# Mutational trials of an antibody Fv against a CHASE3 domain-containing protein

The target is a CHASE3 domain-containing protein from *Cytobacillus praedii*.

Target sequence: MTGTPVCWTKMFKSFLSFKDFKEDLMIESDGIRGYLLSGDSIYLTDYDMARKRLHQRIEELMKTTVDNDAKQIVTELRNLHTNFEDISDSAIKFKITNNEAS

Starting Fv, numbered sequentially along each chain: VH: EVQLVESGGGLVKPGGSLRLSCAASGFTFSNTAMNWVRQAPGKGLEWVGRIDSKEYNYPTDYAAPVKGRFTISRDDSKNTLYLQMNSLKSEDTAVYYCTTWVVIGPNGPPKQYWGQGTLVTVSS VL: QSVLTQPPSVSGAPGQRVTISCTGSSSNIKRRRYIYWYQQLPGTAPKLIIYGNDGRPSGVPDRFSASKSGPSASLAITGLQAEDEADYYCQSIGPPPNSSMVFGTGTKVTVL

Structure prediction before any mutation:
Amino acid sequence: MTGTPVCWTKMFKSFLSFKDFKEDLMIESDGIRGYLLSGDSIYLTDYDMARKRLHQRIEELMKTTVDNDAKQIVTELRNLHTNFEDISDSAIKFKITNNEAS
Amino acid sequence: EVQLVESGGGLVKPGGSLRLSCAASGFTFSNTAMNWVRQAPGKGLEWVGRIDSKEYNYPTDYAAPVKGRFTISRDDSKNTLYLQMNSLKSEDTAVYYCTTWVVIGPNGPPKQYWGQGTLVTVSS
Amino acid sequence: QSVLTQPPSVSGAPGQRVTISCTGSSSNIKRRRYIYWYQQLPGTAPKLIIYGNDGRPSGVPDRFSASKSGPSASLAITGLQAEDEADYYCQSIGPPPNSSMVFGTGTKVTVL
Repeated sequence: MTGTPVCWTKMFKSFLSFKDFKEDLMIESDGIRGYLLSGDSIYLTDYDMARKRLHQRIEELMKTTVDNDAKQIVTELRNLHTNFEDISDSAIKFKITNNEAS
Repeated sequence: EVQLVESGGGLVKPGGSLRLSCAASGFTFSNTAMNWVRQAPGKGLEWVGRIDSKEYNYPTDYAAPVKGRFTISRDDSKNTLYLQMNSLKSEDTAVYYCTTWVVIGPNGPPKQYWGQGTLVTVSS
Repeated sequence: QSVLTQPPSVSGAPGQRVTISCTGSSSNIKRRRYIYWYQQLPGTAPKLIIYGNDGRPSGVPDRFSASKSGPSASLAITGLQAEDEADYYCQSIGPPPNSSMVFGTGTKVTVL
């Protein structure tokens, strides 16, 4: 299923040959961490922009991937990213509403 | 309507001291990190330093040229950011701006705000 | 530590396209950070015109666009107008939690 080396390698090269995609992943992760650690809202801006770009890139990959095994890998990636976003958004929202209540 | 208004600039001799203020309104000041940025006449923008919010116990950081001479502080009860400048040099002559990013609402992107700047002139 | 280098000046006639480059001296900052762009009209505070490499805040005309590729970022102004005559700065930030602002050297745009 997710185990074919050729399928994953082809997906990985097509997906991660975009330097911008790797950069967006790093910025998204650093953005949520930077915001929670420092409260500096510029990191929240980075998080939001990176998140939106990653959504767009994953959806483009879903549309252009025809191999069923590769499409399942992209679906797993989308699910993992959505879960990360849900956790991150909850943490951000909790921080903002707690600060306003204080 | 977020506003930042700097004040306290003026003419001072080398070796002197000056304190700048940045009055903030329209947002929860105590929740935001604040920055000072300066611009010498005819020159580019230069970060001076920052102070973080109450939640993080107000840590500060400074650019190398001002470290040890400048002190950033804040009074959250007055919504005011301060820059204490000591041992002033001619190269400290600049317009000083305060700036920050503000979270407007839980779902909106943060927005950036700048004050109008206040001029500090260090001259014999 | 890090410096963002821009050309000192660029010029163009009304209606033309001008571009402003922004190149960092540290690969880590450029790889892990978005680039922001500011317009500063004479006698005014800087105004954010691009965030996150290519995003435009509300109210910024679409004739302002930007991109980043590896170590290089670029701002483009198409349909150049007299009101675009200003100084332009790129900016990045330090890695978390130390969000120092790192400004470019600045570019004066002259409209001929």

All structures and outcomes are computational predictions, and none has been confirmed by experiment.

## Trial 1

Light-chain R32H replaces a salt-bridge partner of target D30, while light-chain S99N replaces a serine that hydrogen-bonds to target D40 and touches Y43. The pair is predicted to diminish binding. No reliable pose emerges, but histidine's weaker charge could be a handicap beside an aspartate.

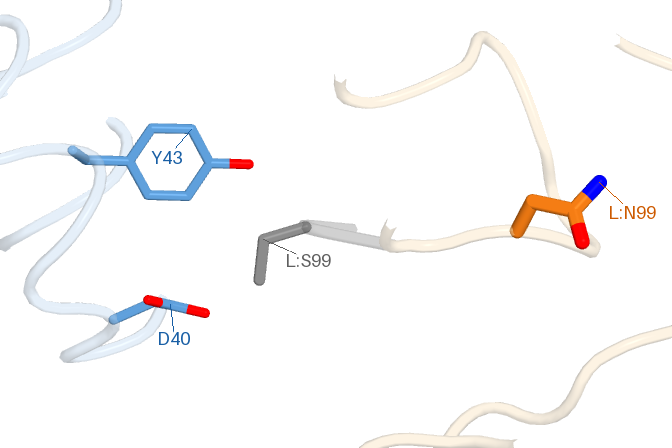
Light-chain S99N overlaid on the earlier pose near target D40 and Y43, with the old side chain gray, the new one orange and target residues blue. Each close-up shows one of several predicted models, with close polar atoms joined by dashes; the text counts only contacts that most of the models share.

## Trial 2

Heavy-chain W101Y alters a ring resting against target S41, I42 and T45, and light-chain I93L reshapes a contact with target I42 and Y43. Predicted binding is improved, making this the running best. In a shifted pose, heavy-chain Y101 retains I42, light-chain L93 additionally reaches D46, and heavy-chain D52 hydrogen-bonds to target S41. Either mutation may permit a closer fit.

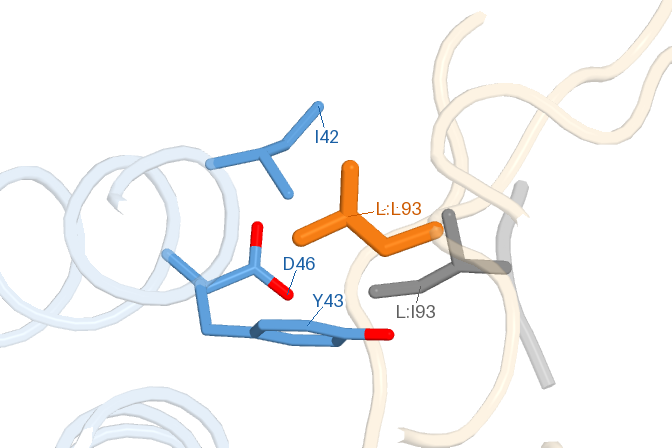
Light-chain I93L with target I42, Y43 and D46.

## Trial 3

Heavy-chain P109V changes a CDR-H3 residue without persistent target contact, and light-chain L93N replaces the leucine against target I42, Y43 and D46. The variant scores above the running best and succeeds it. The pose moves again, and light-chain N93 touches T45 and hydrogen-bonds to D46. An amide plausibly suits this carboxylate better than leucine does, although heavy-chain V109, still without steady contact, could contribute through loop shape.

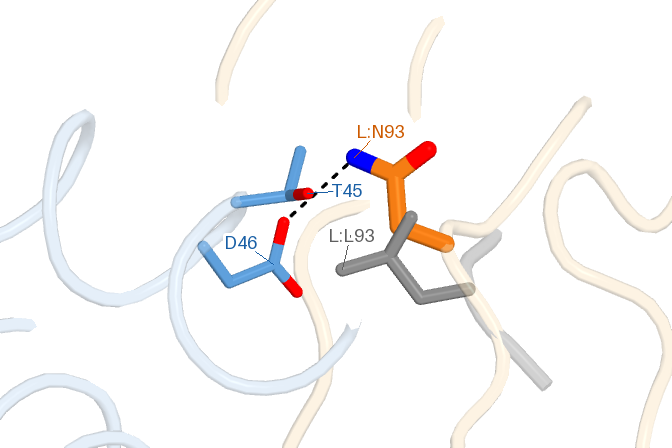
Light-chain L93N with target T45 and D46, the old binder overlaid on the new pose.

## Trial 4

Heavy-chain R50L removes a salt bridge to target D40, and light-chain Y51W enlarges a framework ring lying against target M49. The variant is predicted to bind far worse. Its placement is uncertain, so lost charge pairing and crowding both remain possible causes.

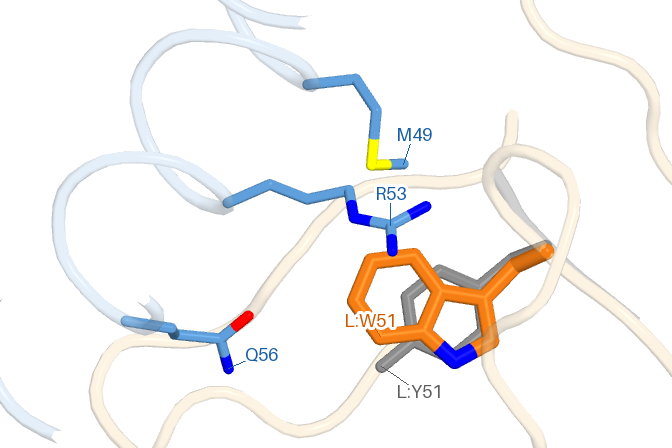
Light-chain Y51W with target M49, R53 and Q56.

## Trial 5

Heavy-chain D52L replaces the CDR-H2 aspartate that hydrogen-bonds to target S41. The modelled interaction gets much weaker. The leucine settles against target S38 in an altered pose, and heavy-chain R50 loses its salt bridge to target D40. The aspartate probably helps position this loop through a bond leucine cannot make.

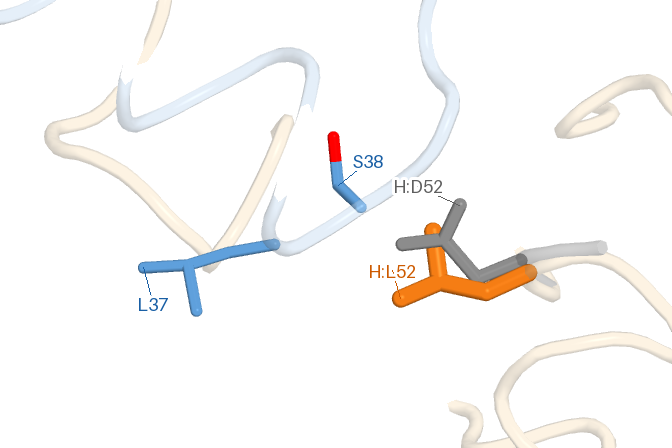
Heavy-chain D52L with target L37 and S38, the old binder overlaid on the new pose.

## Trial 6

Light-chain Y36D and Y51L replace tyrosines that contact target M49, with Y36 also hydrogen-bonding to target D46. Predicted binding is sharply reduced. No dependable pose is available, but the mutations likely strip aromatic cover from the methionine and bring a repelling charge near D46.

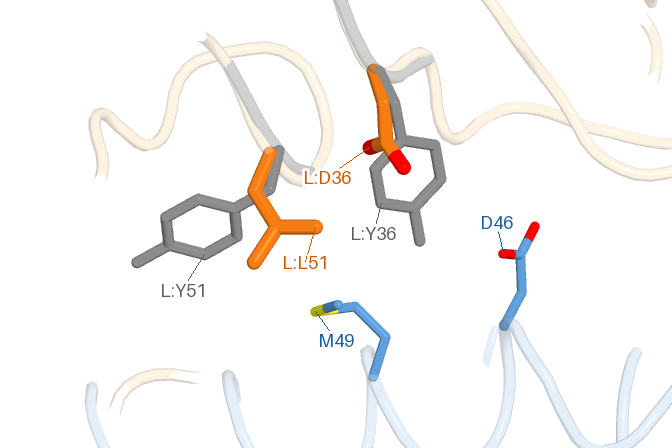
Light-chain Y36D and Y51L overlaid on the earlier pose near target D46 and M49.

## Trial 7

Heavy-chain G108F changes a glycine whose backbone hydrogen-bonds to target Q56, and light-chain R33Y changes an arginine that only grazes target I27, Y43 and D46. The variant scores far below the running best. The complex cannot be modelled confidently, though a ring in place of glycine might distort CDR-H3.

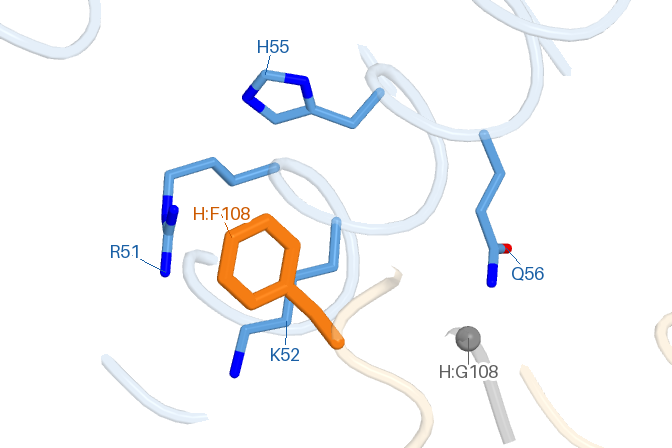
Heavy-chain G108F overlaid on the earlier pose near target R51, K52, H55 and Q56.

## Trial 8

Heavy-chain Y101D replaces the ring against target I42 and T45, while light-chain G94S adds a side chain at the edge of I42. Predicted binding is essentially unchanged, and the running best stays. Heavy-chain D101 hydrogen-bonds to T45, perhaps offsetting lost packing, and light-chain S94 remains peripheral. Heavy-chain R50 trades its bridge to target D40 for contact with I42.

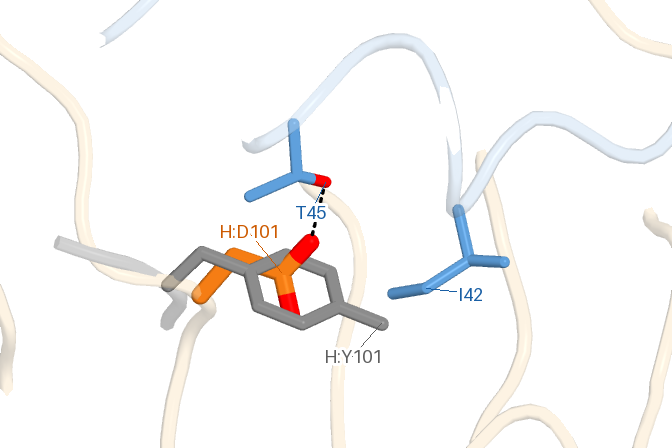
Heavy-chain Y101D with target I42 and T45.

## Trial 9

Heavy-chain Y101W enlarges the same ring beside target I42 and T45, and light-chain P96R replaces a proline touching target D40, I42 and Y43. The pair is predicted to bind worse. The pose shifts, and light-chain R96 bridges to D40 but leaves I42 and Y43. Heavy-chain W101 moves to target M49, which heavy-chain V102 and I104 no longer touch. Lost packing may outweigh the new salt bridge.

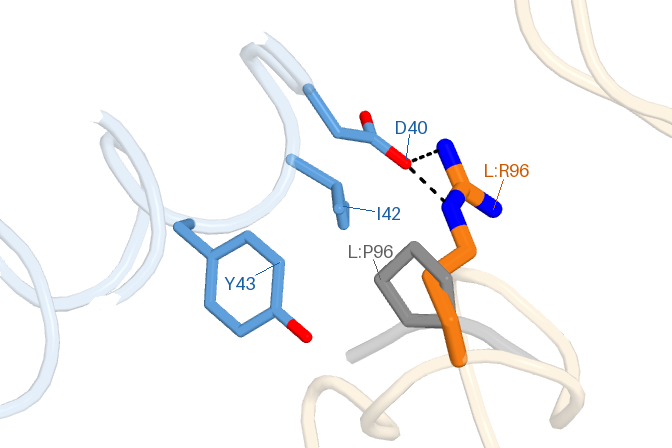
Light-chain P96R with target D40, I42 and Y43.

## Trial 10

Heavy-chain Y101R puts a positive charge where tyrosine meets target I42 and T45, and light-chain R31H alters a faint contact with target Y43. The variant scores about level with the running best and is not kept. Heavy-chain R101 lies against T45 and hydrogen-bonds to it, while light-chain H31 makes no lasting contact. Position 101 seems to accept either charge when T45 stays engaged.

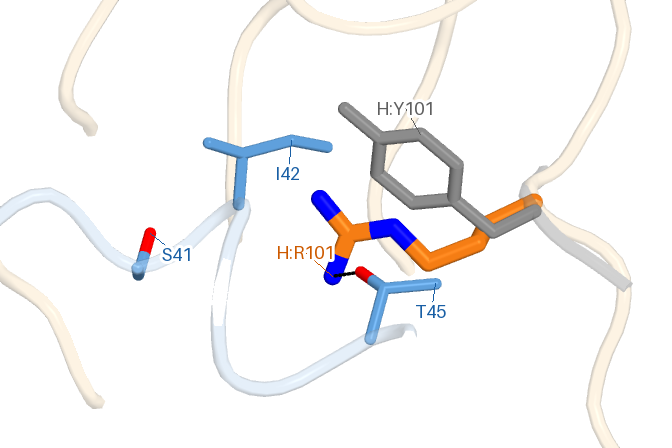
Heavy-chain Y101R with target S41, I42 and T45.

## Trial 11

Heavy-chain D52S shortens the hydrogen-bond partner of target S41, and light-chain N93Y replaces the amide that touches target T45 and bonds to D46. Together they are predicted to diminish binding greatly. Both new residues only brush their former partners, and heavy-chain R50 loses its bridge to target D40. These hydrogen bonds apparently depend on reach and shape as well as polarity.

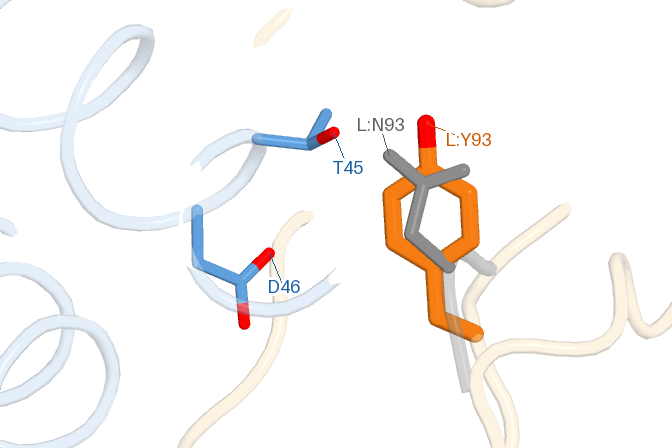
Light-chain N93Y with target T45 and D46.

## Trial 12

Heavy-chain Y101W now comes alone, replacing the tyrosine against target I42 and T45. The modelled interaction gets weaker. Tryptophan again moves to target M49, while heavy-chain V102 and I104 lose that contact and I104 also leaves target K52. In this pose, the larger ring seems to displace its CDR-H3 neighbours, which could also explain trial 9.

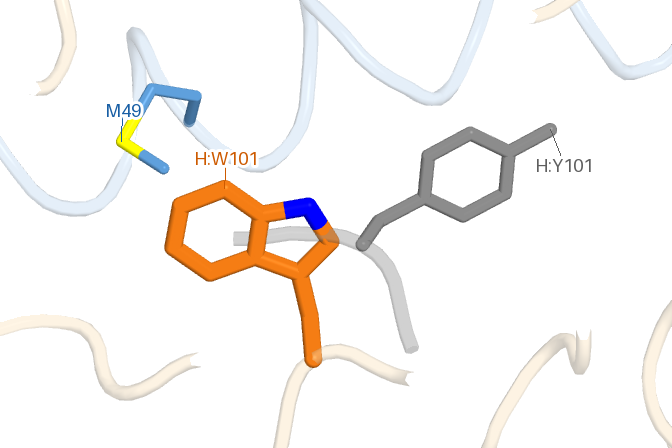
Heavy-chain Y101W with target M49, the old binder overlaid on the new pose.

## Trial 13

Heavy-chain Y56F removes the hydroxyl from a CDR-H2 ring contacting target S41, L44 and I96. This is predicted to boost binding and gives a new running best. Phenylalanine keeps those contacts and adds target Y35. The hydroxyl had no hydrogen bond to the target in this pose, so the largely nonpolar patch probably favors a plain ring.

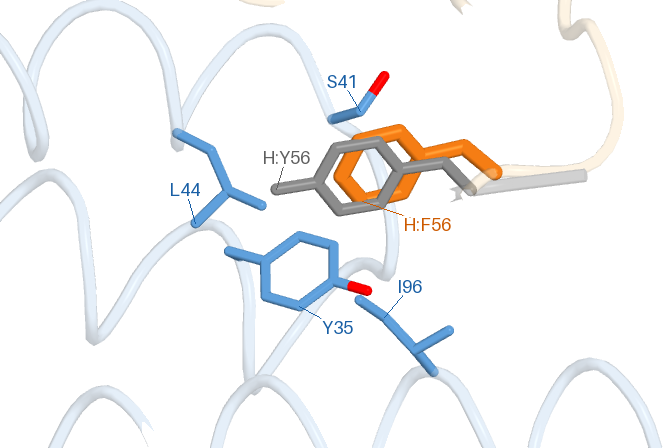
Heavy-chain Y56F with target Y35, S41, L44 and I96.

## Trial 14

Heavy-chain A33W enlarges a CDR-H1 residue lacking steady target contact, and light-chain S100G trims one that skims target I42. Predicted binding is improved, and both mutations are carried forward. Heavy-chain W33 covers target S41, L44 and T45, while light-chain G100 stays marginal. Light-chain N93 gains a hydrogen bond to T45, although heavy-chain F56 leaves target Y35 and S41. Filling unused space is a likely explanation, but neither mutation is tested alone.

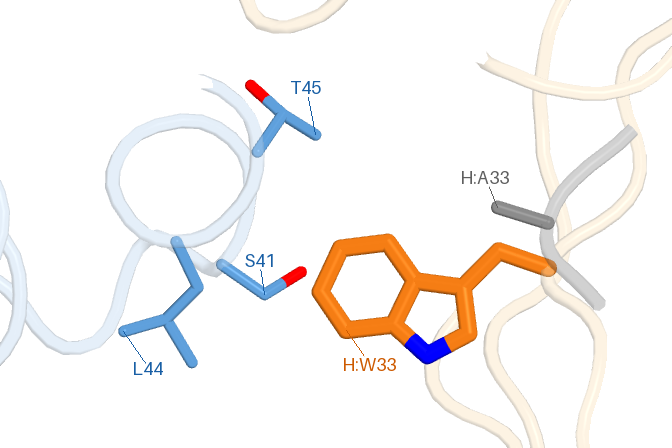
Heavy-chain A33W with target S41, L44 and T45.

## Trial 15

Light-chain N93T shortens a residue that touches target I42 and hydrogen-bonds to T45 and D46, while light-chain P96G removes a ring against target I42 and Y43. The variant scores below the running best. Threonine keeps only the D46 bond and glycine makes little contact, suggesting that CDR-L3 now covers this surface less fully.

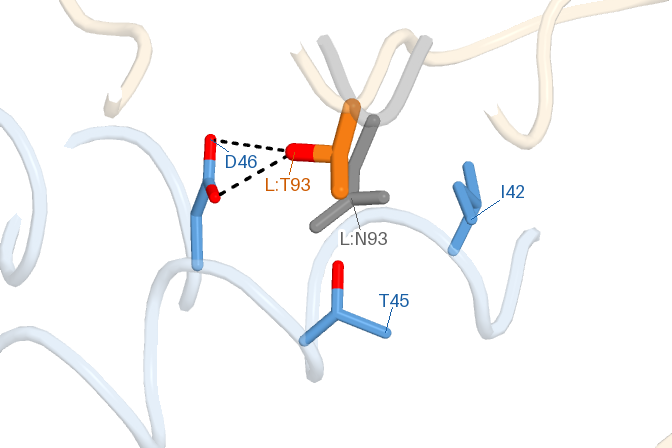
Light-chain N93T with target I42, T45 and D46.

## What the predictions favor

The overall best design, from trial 14, is predicted to bind far better than the start. It carries heavy-chain A33W, Y56F, W101Y and P109V, with light-chain I93N and S100G.

Its sequence is: VH: EVQLVESGGGLVKPGGSLRLSCAASGFTFSNTWMNWVRQAPGKGLEWVGRIDSKEFNYPTDYAAPVKGRFTISRDDSKNTLYLQMNSLKSEDTAVYYCTTYVVIGPNGVPKQYWGQGTLVTVSS VL: QSVLTQPPSVSGAPGQRVTISCTGSSSNIKRRRYIYWYQQLPGTAPKLIIYGNDGRPSGVPDRFSASKSGPSASLAITGLQAEDEADYYCQSNGPPPNSGMVFGTGTKVTVL

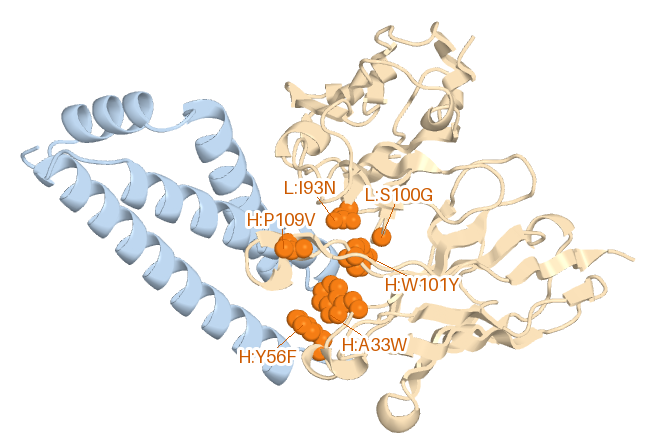
The final complex, with the target pale blue, the binder pale orange and side chains that differ from the start as orange spheres.

The predictions favor nonpolar cover interspersed with well-placed polar groups. Heavy-chain W33 and F56 supply rings against target L44, with F56 also reaching I96. Heavy-chain Y101 and light-chain P96 cover target I42, while light-chain Y34, Y36 and Y51 and heavy-chain V102 and I104 surround target M49.

Among the polar contacts, target S41 is best served by aspartate at heavy-chain 52, and target T45 and D46 by asparagine at light-chain 93. Salt bridges join heavy-chain R50 to target D40, and light-chain R32, D54 and K68 to target D30, R53 and E23, respectively, though their individual worth is untested.

The predictions argue against leucine at heavy-chain 52 and, in this pose, tryptophan at heavy-chain 101. Paired mutations also counsel caution over replacing the tyrosines around target M49, adding bulk at heavy-chain G108, or giving up light-chain N93 and P96.